Designing a minibinder for a Bacteroidales DUF1573 protein

The starting design is an 84-residue minibinder with three helices, two of which lie against its target, a DUF1573 domain-containing protein from Bacteroidales.

Target sequence: MRKFGTVSAVILLALTLASCSQEEGKKAKGDAIIAFAETNYEYGEIPFGGDGECEFFFRNTGETPLVLTHVKSTCGCTVPDWPHEPVKAGEQGIIRVSYDTQRVGFFKKSVYVYSNASNGAQRLYISGRVKPYDQEAVN

Starting design: GSGGEYSEEDAREDEREDRRADRIPRRFARNFERIMEEFEREAGVEPPEDGSEEAEYEHYRRFNEFLQRMRERDPEEFERMIGQ

In silico complex, binder last:
Amino acid sequence: MRKFGTVSAVILLALTLASCSQEEGKKAKGDAIIAFAETNYEYGEIPFGGDGECEFFFRNTGETPLVLTHVKSTCGCTVPDWPHEPVKAGEQGIIRVSYDTQRVGFFKKSVYVYSNASNGAQRLYISGRVKPYDQEAVN
Amino acid sequence: GSGGEYSEEDAREDEREDRRADRIPRRFARNFERIMEEFEREAGVEPPEDGSEEAEYEHYRRFNEFLQRMRERDPEEFERMIGQ
């Protein structure tokens, strides 16, 4: 009878020891991830004092709750509003942006979204043109 | 532009914020971990066990309340904490 069986036992033991050094059962859930449907909103032309509101839809495509810590615009002419409750994995949220349509002329503004998402801060853009005040339209 | 009000000052402010946003990307999660641990210490709570979505959500909801209270009470400390 050959002694090949004893060598096989040693190999199995070595493989077992290698497996014991693994902590595969301790993997934490993946991060929160924020994904916007669109990152650019084009108003086109807006009458003076017209509706300057728009919405940016996003989804938490990660595995843990998404917390938005703050949303910042580059000037006071742009006012963001964002959800202050966590957004569950797989759920959708909305960031609303209001532009001051008393500011005549072309505009392009950035809105920055900060969160615990592992894909980092997100940048949104709004752009358009506010028409000059039209005295005759008020009549 | 022919009548736009997108000034050079607006462009410079956008560039500054872009540079700031570029500096915070993937390291932001590390700051949240440290801040989450501080919340847990102050509230006397432990992280929820794996597998309970409701407990996890509630933990993050309470954490977000903690962040908002800190922002209201001490805005400078809040900015230091999330910006590091």

Helix 1 runs across the target's strands, where binder residues E17 and D18 form salt bridges with the target's K72 and R123. Helix 2 rests on the target's P65, V67 and P86. Every structure here is computed, and every effect comes from comparing predictions rather than measurements. Each variant mutates the current lead, the best binder so far, beginning with this one.

The first variant combines R26M and I82M. Binder R26 has no steady partner, and I82 grazes the target's H70. The pair probably leaves predicted binding about as tight as before. M82 settles against the target's T69, apparently to little effect, and the starting design stays.

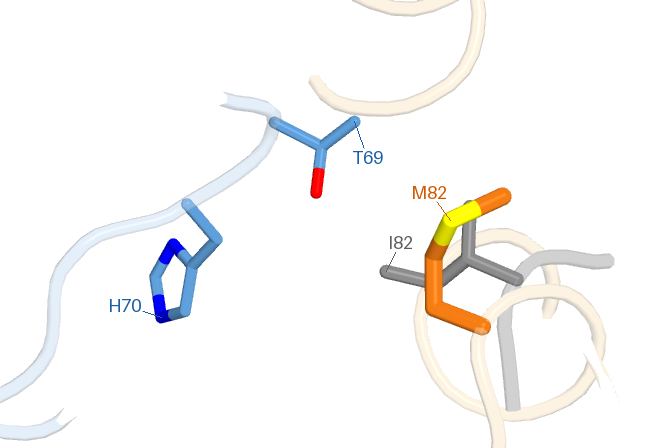
I82M near target T69 and H70, with the old side chain gray, the new one orange and target residues blue. Here and below, any dashes link polar atoms that lie close in one sampled model; some don't hold up in repeat predictions, and the text doesn't count them.

Next come E17K, A21G and R61E. Binder E17 pairs with the target's K72 and hydrogen-bonds to its Y114, A21 lies on target Y112, and R61 on target E85 and P86. If we introduce all three, we can expect far looser binding. No reliable bound arrangement emerges. The charge reversals may repel the target's K72 and E85, and glycine may destabilize the helix.

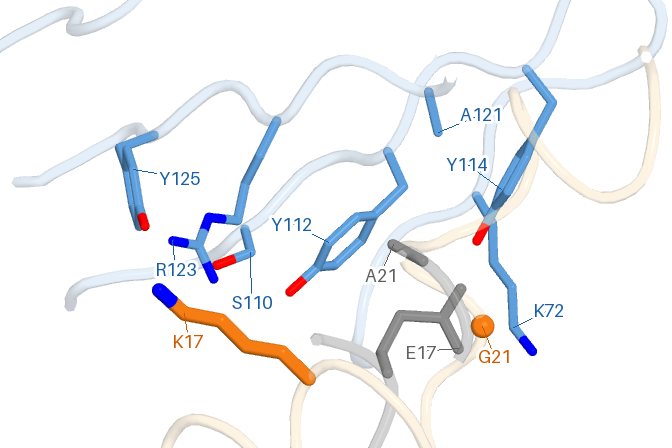
E17K and A21G laid onto the earlier pose, near target K72, Y112 and Y114.

S2W, Y60N and Q68T replace a free serine, a tyrosine covering the target's P65, V67 and P86, and a glutamine brushing its T69. Against the current lead, this variant loses heavily on predicted affinity. It cannot be placed with confidence either. Plausibly, asparagine is too small and polar for that nonpolar patch, though the other mutations may contribute.

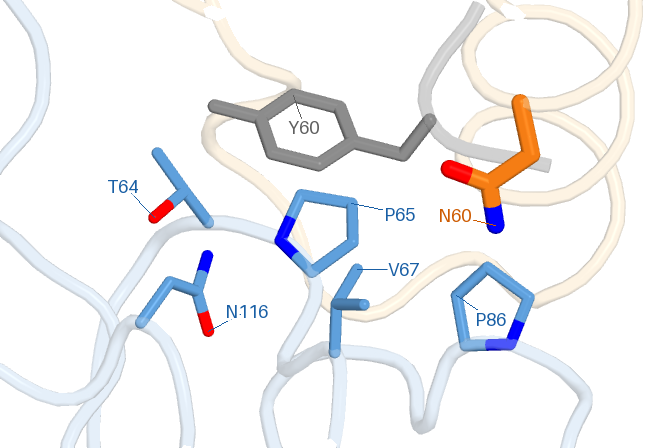
Y60N laid onto the earlier pose, near target P65, V67 and P86.

D18F, E42Q and Q68E follow. Binder D18 bonds to the target's Y112 and R123, E42 has no partner, and Q68 skims target T69. Modelled binding probably stays about as tight. F18 lies against the target's Y112 and A121 through R123, and E68 hydrogen-bonds to target H84. These gains may just offset the polar bonds lost, so the current lead is unchanged.

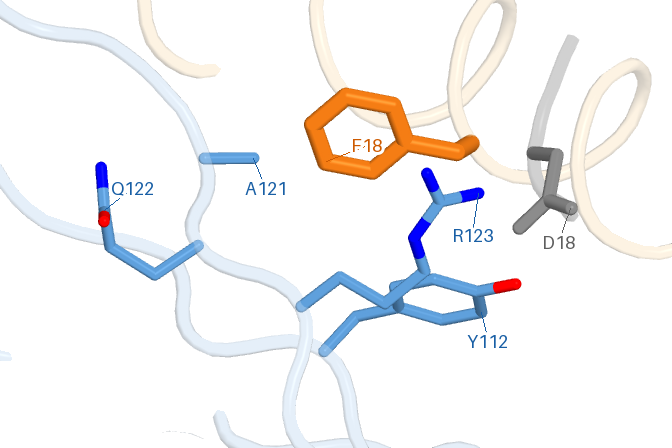
D18F beside target Y112, A121, Q122 and R123.

R19A and P25T alter helix 1, where R19 has no lasting contact and P25 just reaches the target's G120. With these in place, we see far tighter predicted binding, and the variant becomes the current lead. T25 nestles against the target's G120 and A121, while binder D14 and R26 gain hydrogen bonds to target S110 and S118. Proline disrupts helices, so removing it may let this stretch sit better, although R19A could share the credit.

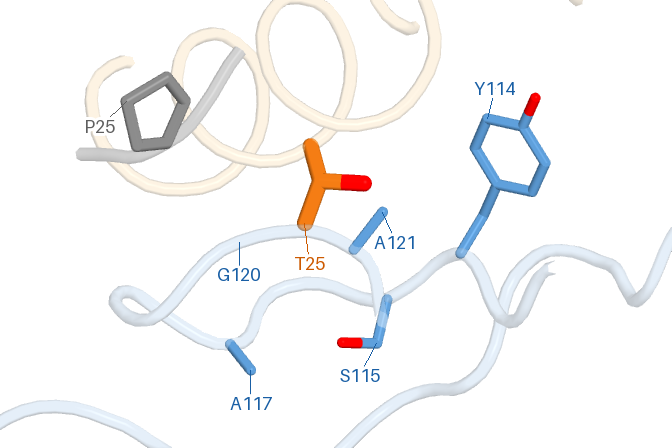
P25T near target G120 and A121, with the old binder laid onto the new pose.

D22Q and A29Y change two residues that lightly touch the target's loop from N116 to A121. Against the current lead, the variant loses on computed affinity. Y29 reaches the target's D31, A117 and S118, but binder D14 loses its hydrogen bonds to target S110 and Y112. Fitting larger side chains here may shift the far end of the helix.

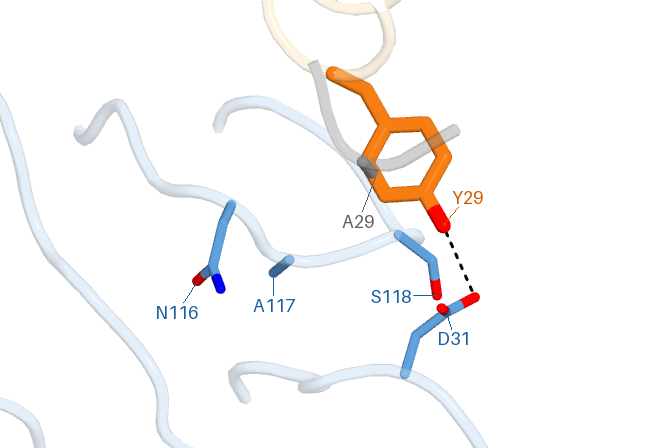
A29Y beside target D31, A117 and S118.

S2R and E56Q replace the free serine and a glutamate paired with the target's K29. They probably leave the binder holding far less tightly, as modelled. Q56 touches target P65 without the salt bridge, and binder E17 loses its own bridge to target K72. The negative charge at 56 may help orient the binder, but S2R's effect cannot be separated out.

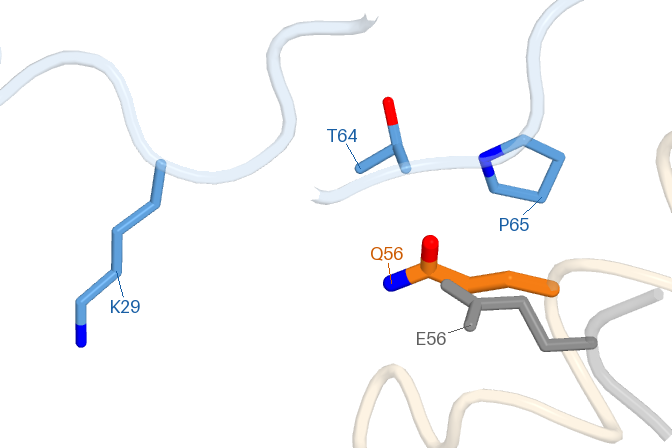
E56Q near target K29, T64 and P65.

I24T, F32Y and Y57F come together. Binder I24 rests on target Y114, F32 on target N116, and Y57 on target P86 and K88, with a hydrogen bond to that proline's backbone. If we introduce them, the prediction is much looser binding. T24 keeps its partner, Y32 nearly lets go, and F57 keeps the packing without the bond. Added polarity at 24 and 32 may unsettle helix 1, where R26 also loses its hold.

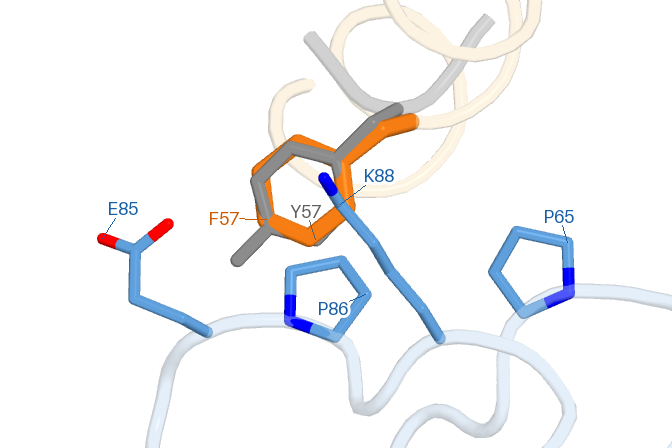
Y57F near target P86 and K88.

F28M and A29V replace a ring lying on the target's T69, S115 and N116 and an alanine skimming the adjoining loop. Against the current lead, the pair loses badly on predicted affinity. Both new residues make only glancing contact, and binder R26 releases the target's S118 and G120. Methionine may not fill the ring's space, and branched valine suits a helix less well than alanine.

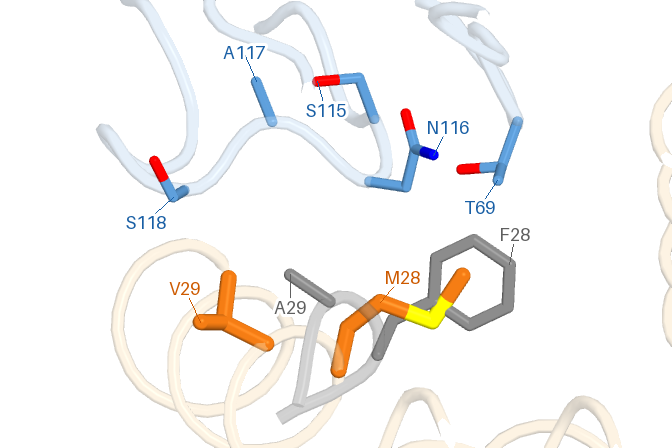
F28M and A29V near target T69, S115, N116 and A117.

Next are D18F, E49Q and N64W. Binder D18 contacts the target's Y112 and R123, E49 sits unengaged in a loop, and N64 touches target V67 and bonds to the backbone of target H84. Together they probably make modelled binding far tighter, and all three carry forward into the current lead. W64 keeps both contacts and spreads over the target's T69, W82 and H84, while F18 covers target Y112 and A121 through R123. Since D18F appeared in an earlier tie, tryptophan's broad ring is a plausible cause, though it is not isolated.

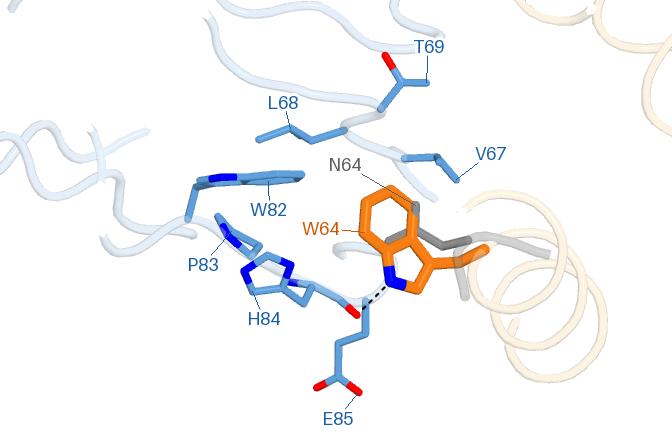
N64W among target V67, T69, W82 and H84.

H59R and F78H change a histidine with no steady partner and a helix 3 ring grazing the target's T69 and H70. If we introduce both, we see roughly steady predicted binding, and neither is kept. H78 remains peripheral. R59 approaches the target's like-charged K29, a cost perhaps balanced by a new salt bridge from binder E33 to that lysine.

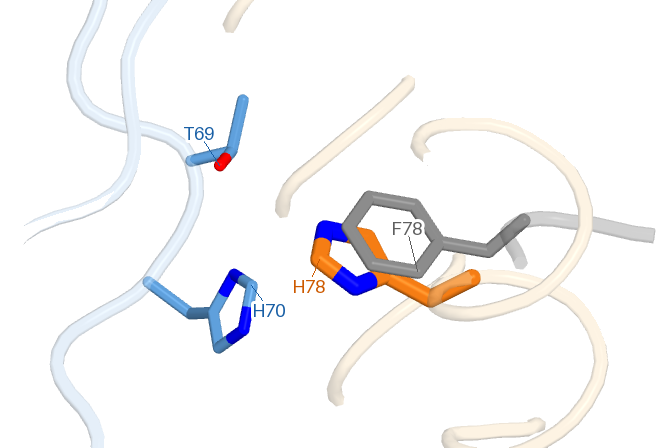
F78H near target T69 and H70.

F78H returns with A43H and D50E, which replace two residues lacking regular target contact. Against the current lead, this combination loses on computed affinity. H78 now gives up even the light touch on target T69 and H70, and binder E56 slips off target P65, but such small changes do not clearly explain the drop.

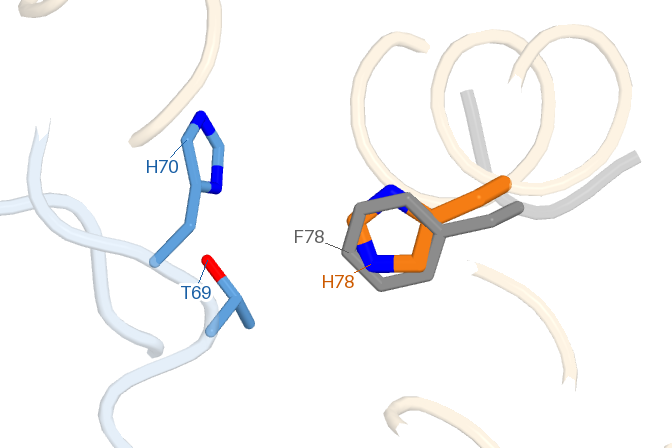
F78H shown with target T69 and H70.

F18L and Q84D replace the ring covering the target's Y112 and A121 through R123, and the binder's last residue, which brushes target H70. Predicted binding probably remains about as tight, so the current lead stands. D84 has no stable contact, but L18 still meets the target's Y112 and R123, suggesting that a smaller nonpolar side chain is enough.

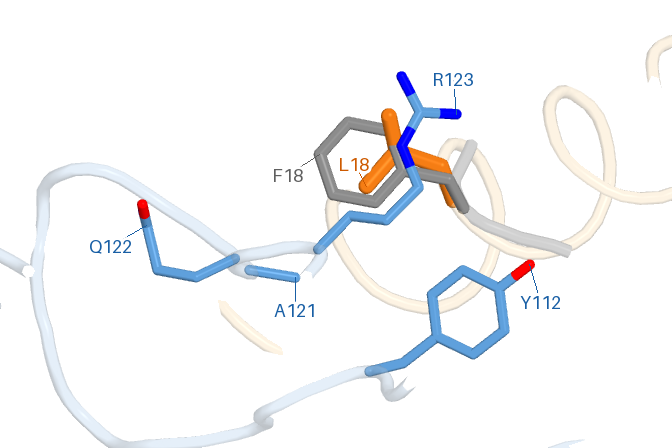
F18L beside target Y112, A121, Q122 and R123.

F18E and W64F change that same ring and the tryptophan spanning the target's V67, T69, W82 and H84. If we make both mutations, we can expect looser binding. E18 pairs with target R123 but leaves target Y112, and binder D14 loses hydrogen bonds nearby. F64 gives up the target's T69 and W82 and the backbone bond to its H84, probably because it is smaller and lacks tryptophan's NH. Either site could account for the loss.

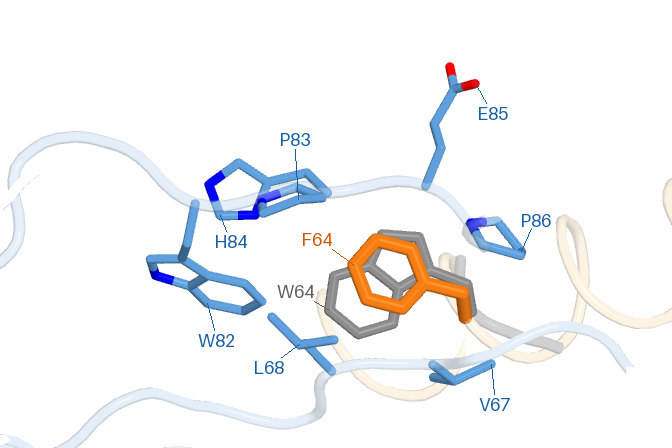
W64F near target V67, W82 and H84.

E38A and A43H alter helix 1 residues with no consistent target contact. Against the current lead, the variant roughly ties on predicted affinity and is set aside. Neither new residue engages the target. With A43H and F78H each now part of a tie, their earlier joint loss may reflect D50E or the combination.

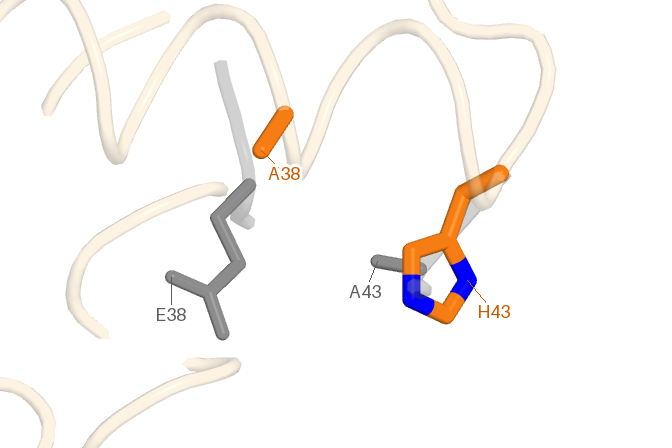
E38A and A43H, with no target residue close enough to draw.

E17F, T25Q and Y57L follow. Binder E17 pairs with the target's K72, T25 fits against its S115, G120 and A121, and Y57 holds its P86 and K88. The trio probably leaves computed binding far weaker. Q25 forms hydrogen bonds along the target's backbone, but F17 cannot make the salt bridge and L57 leaves target P86. Those losses seem to outweigh any gain.

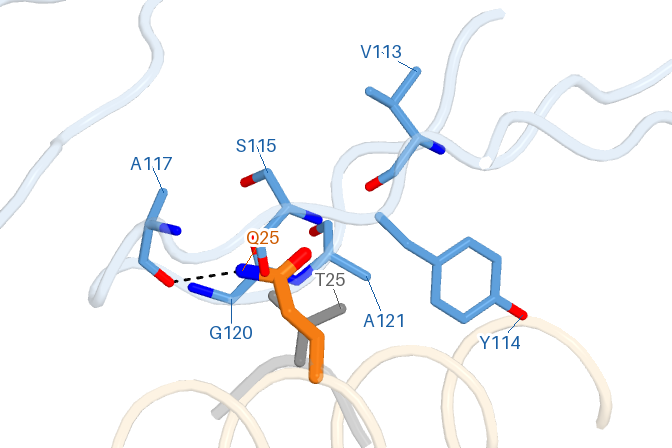
T25Q near target Y114, S115, A117, G120 and A121.

E15K and Y57F change a glutamate paired with the target's R123 and the tyrosine bonded to its P86 backbone. If we introduce them, predicted binding holds about steady, and the current lead remains. K15 scarcely reaches target R123, while F57 still lies on target P86 and K88. The ring seems to matter more than the hydroxyl, which points to I24T or F32Y in the earlier loss involving Y57F.

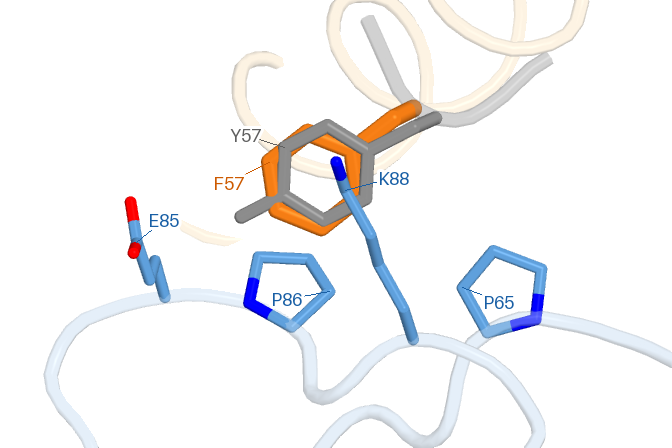
Y57F shown with target P65, E85, P86 and K88.

D22S, E56A and R71M replace an aspartate bonded to the target's A121 backbone, a glutamate resting on its P65, and an arginine grazing its T69 and H70. Against the current lead, the variant loses on modelled affinity. S22 drops the hydrogen bond, A56 loses contact and M71 stays marginal. The shorter side chains at 22 and 56 may simply lack the reach.

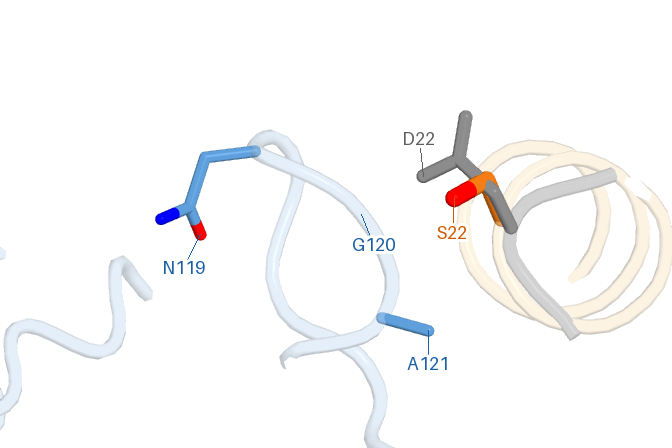
D22S near target N119, G120 and A121.

The best design overall carries R19A and P25T together with D18F, E49Q and N64W. It is predicted to bind far better than the start, with a confidently modelled interface.

Final design: GSGGEYSEEDAREDEREFARADRITRRFARNFERIMEEFEREAGVEPPQDGSEEAEYEHYRRFWEFLQRMRERDPEEFERMIGQ

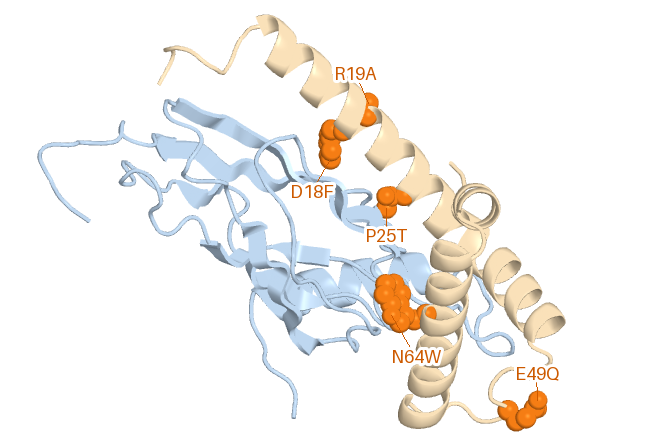
The final complex, with the target pale blue, the binder pale orange and side chains that differ from the start as orange spheres.

On binder helix 1, the predictions favor a mix of acidic and nonpolar side chains. D14 bonds to the target's S110, Y112 and Y125, E17 pairs with its K72, and D22 reaches its A121 backbone. Position 18 accepts phenylalanine or leucine against target Y112 and R123, and the better designs have threonine rather than proline at 25, along with alanine at 19. Nonpolar I24, F28 and F32 cover the target's Y114 through N116.

On binder helix 2, the predictions favor glutamate at 56 and a row of aromatic rings: tyrosine or phenylalanine at 57 and tyrosine at 60 around the target's P65 and P86, and tryptophan at 64 across its V67, T69, W82 and H84. Because mutations came in groups, these preferences are inferences. They argue against shrinking those rings or F28, removing the acids at 17, 22 and 56, or enlarging A29. Extra contacts at one spot are not expected to help if the binder gives up these anchors to make them.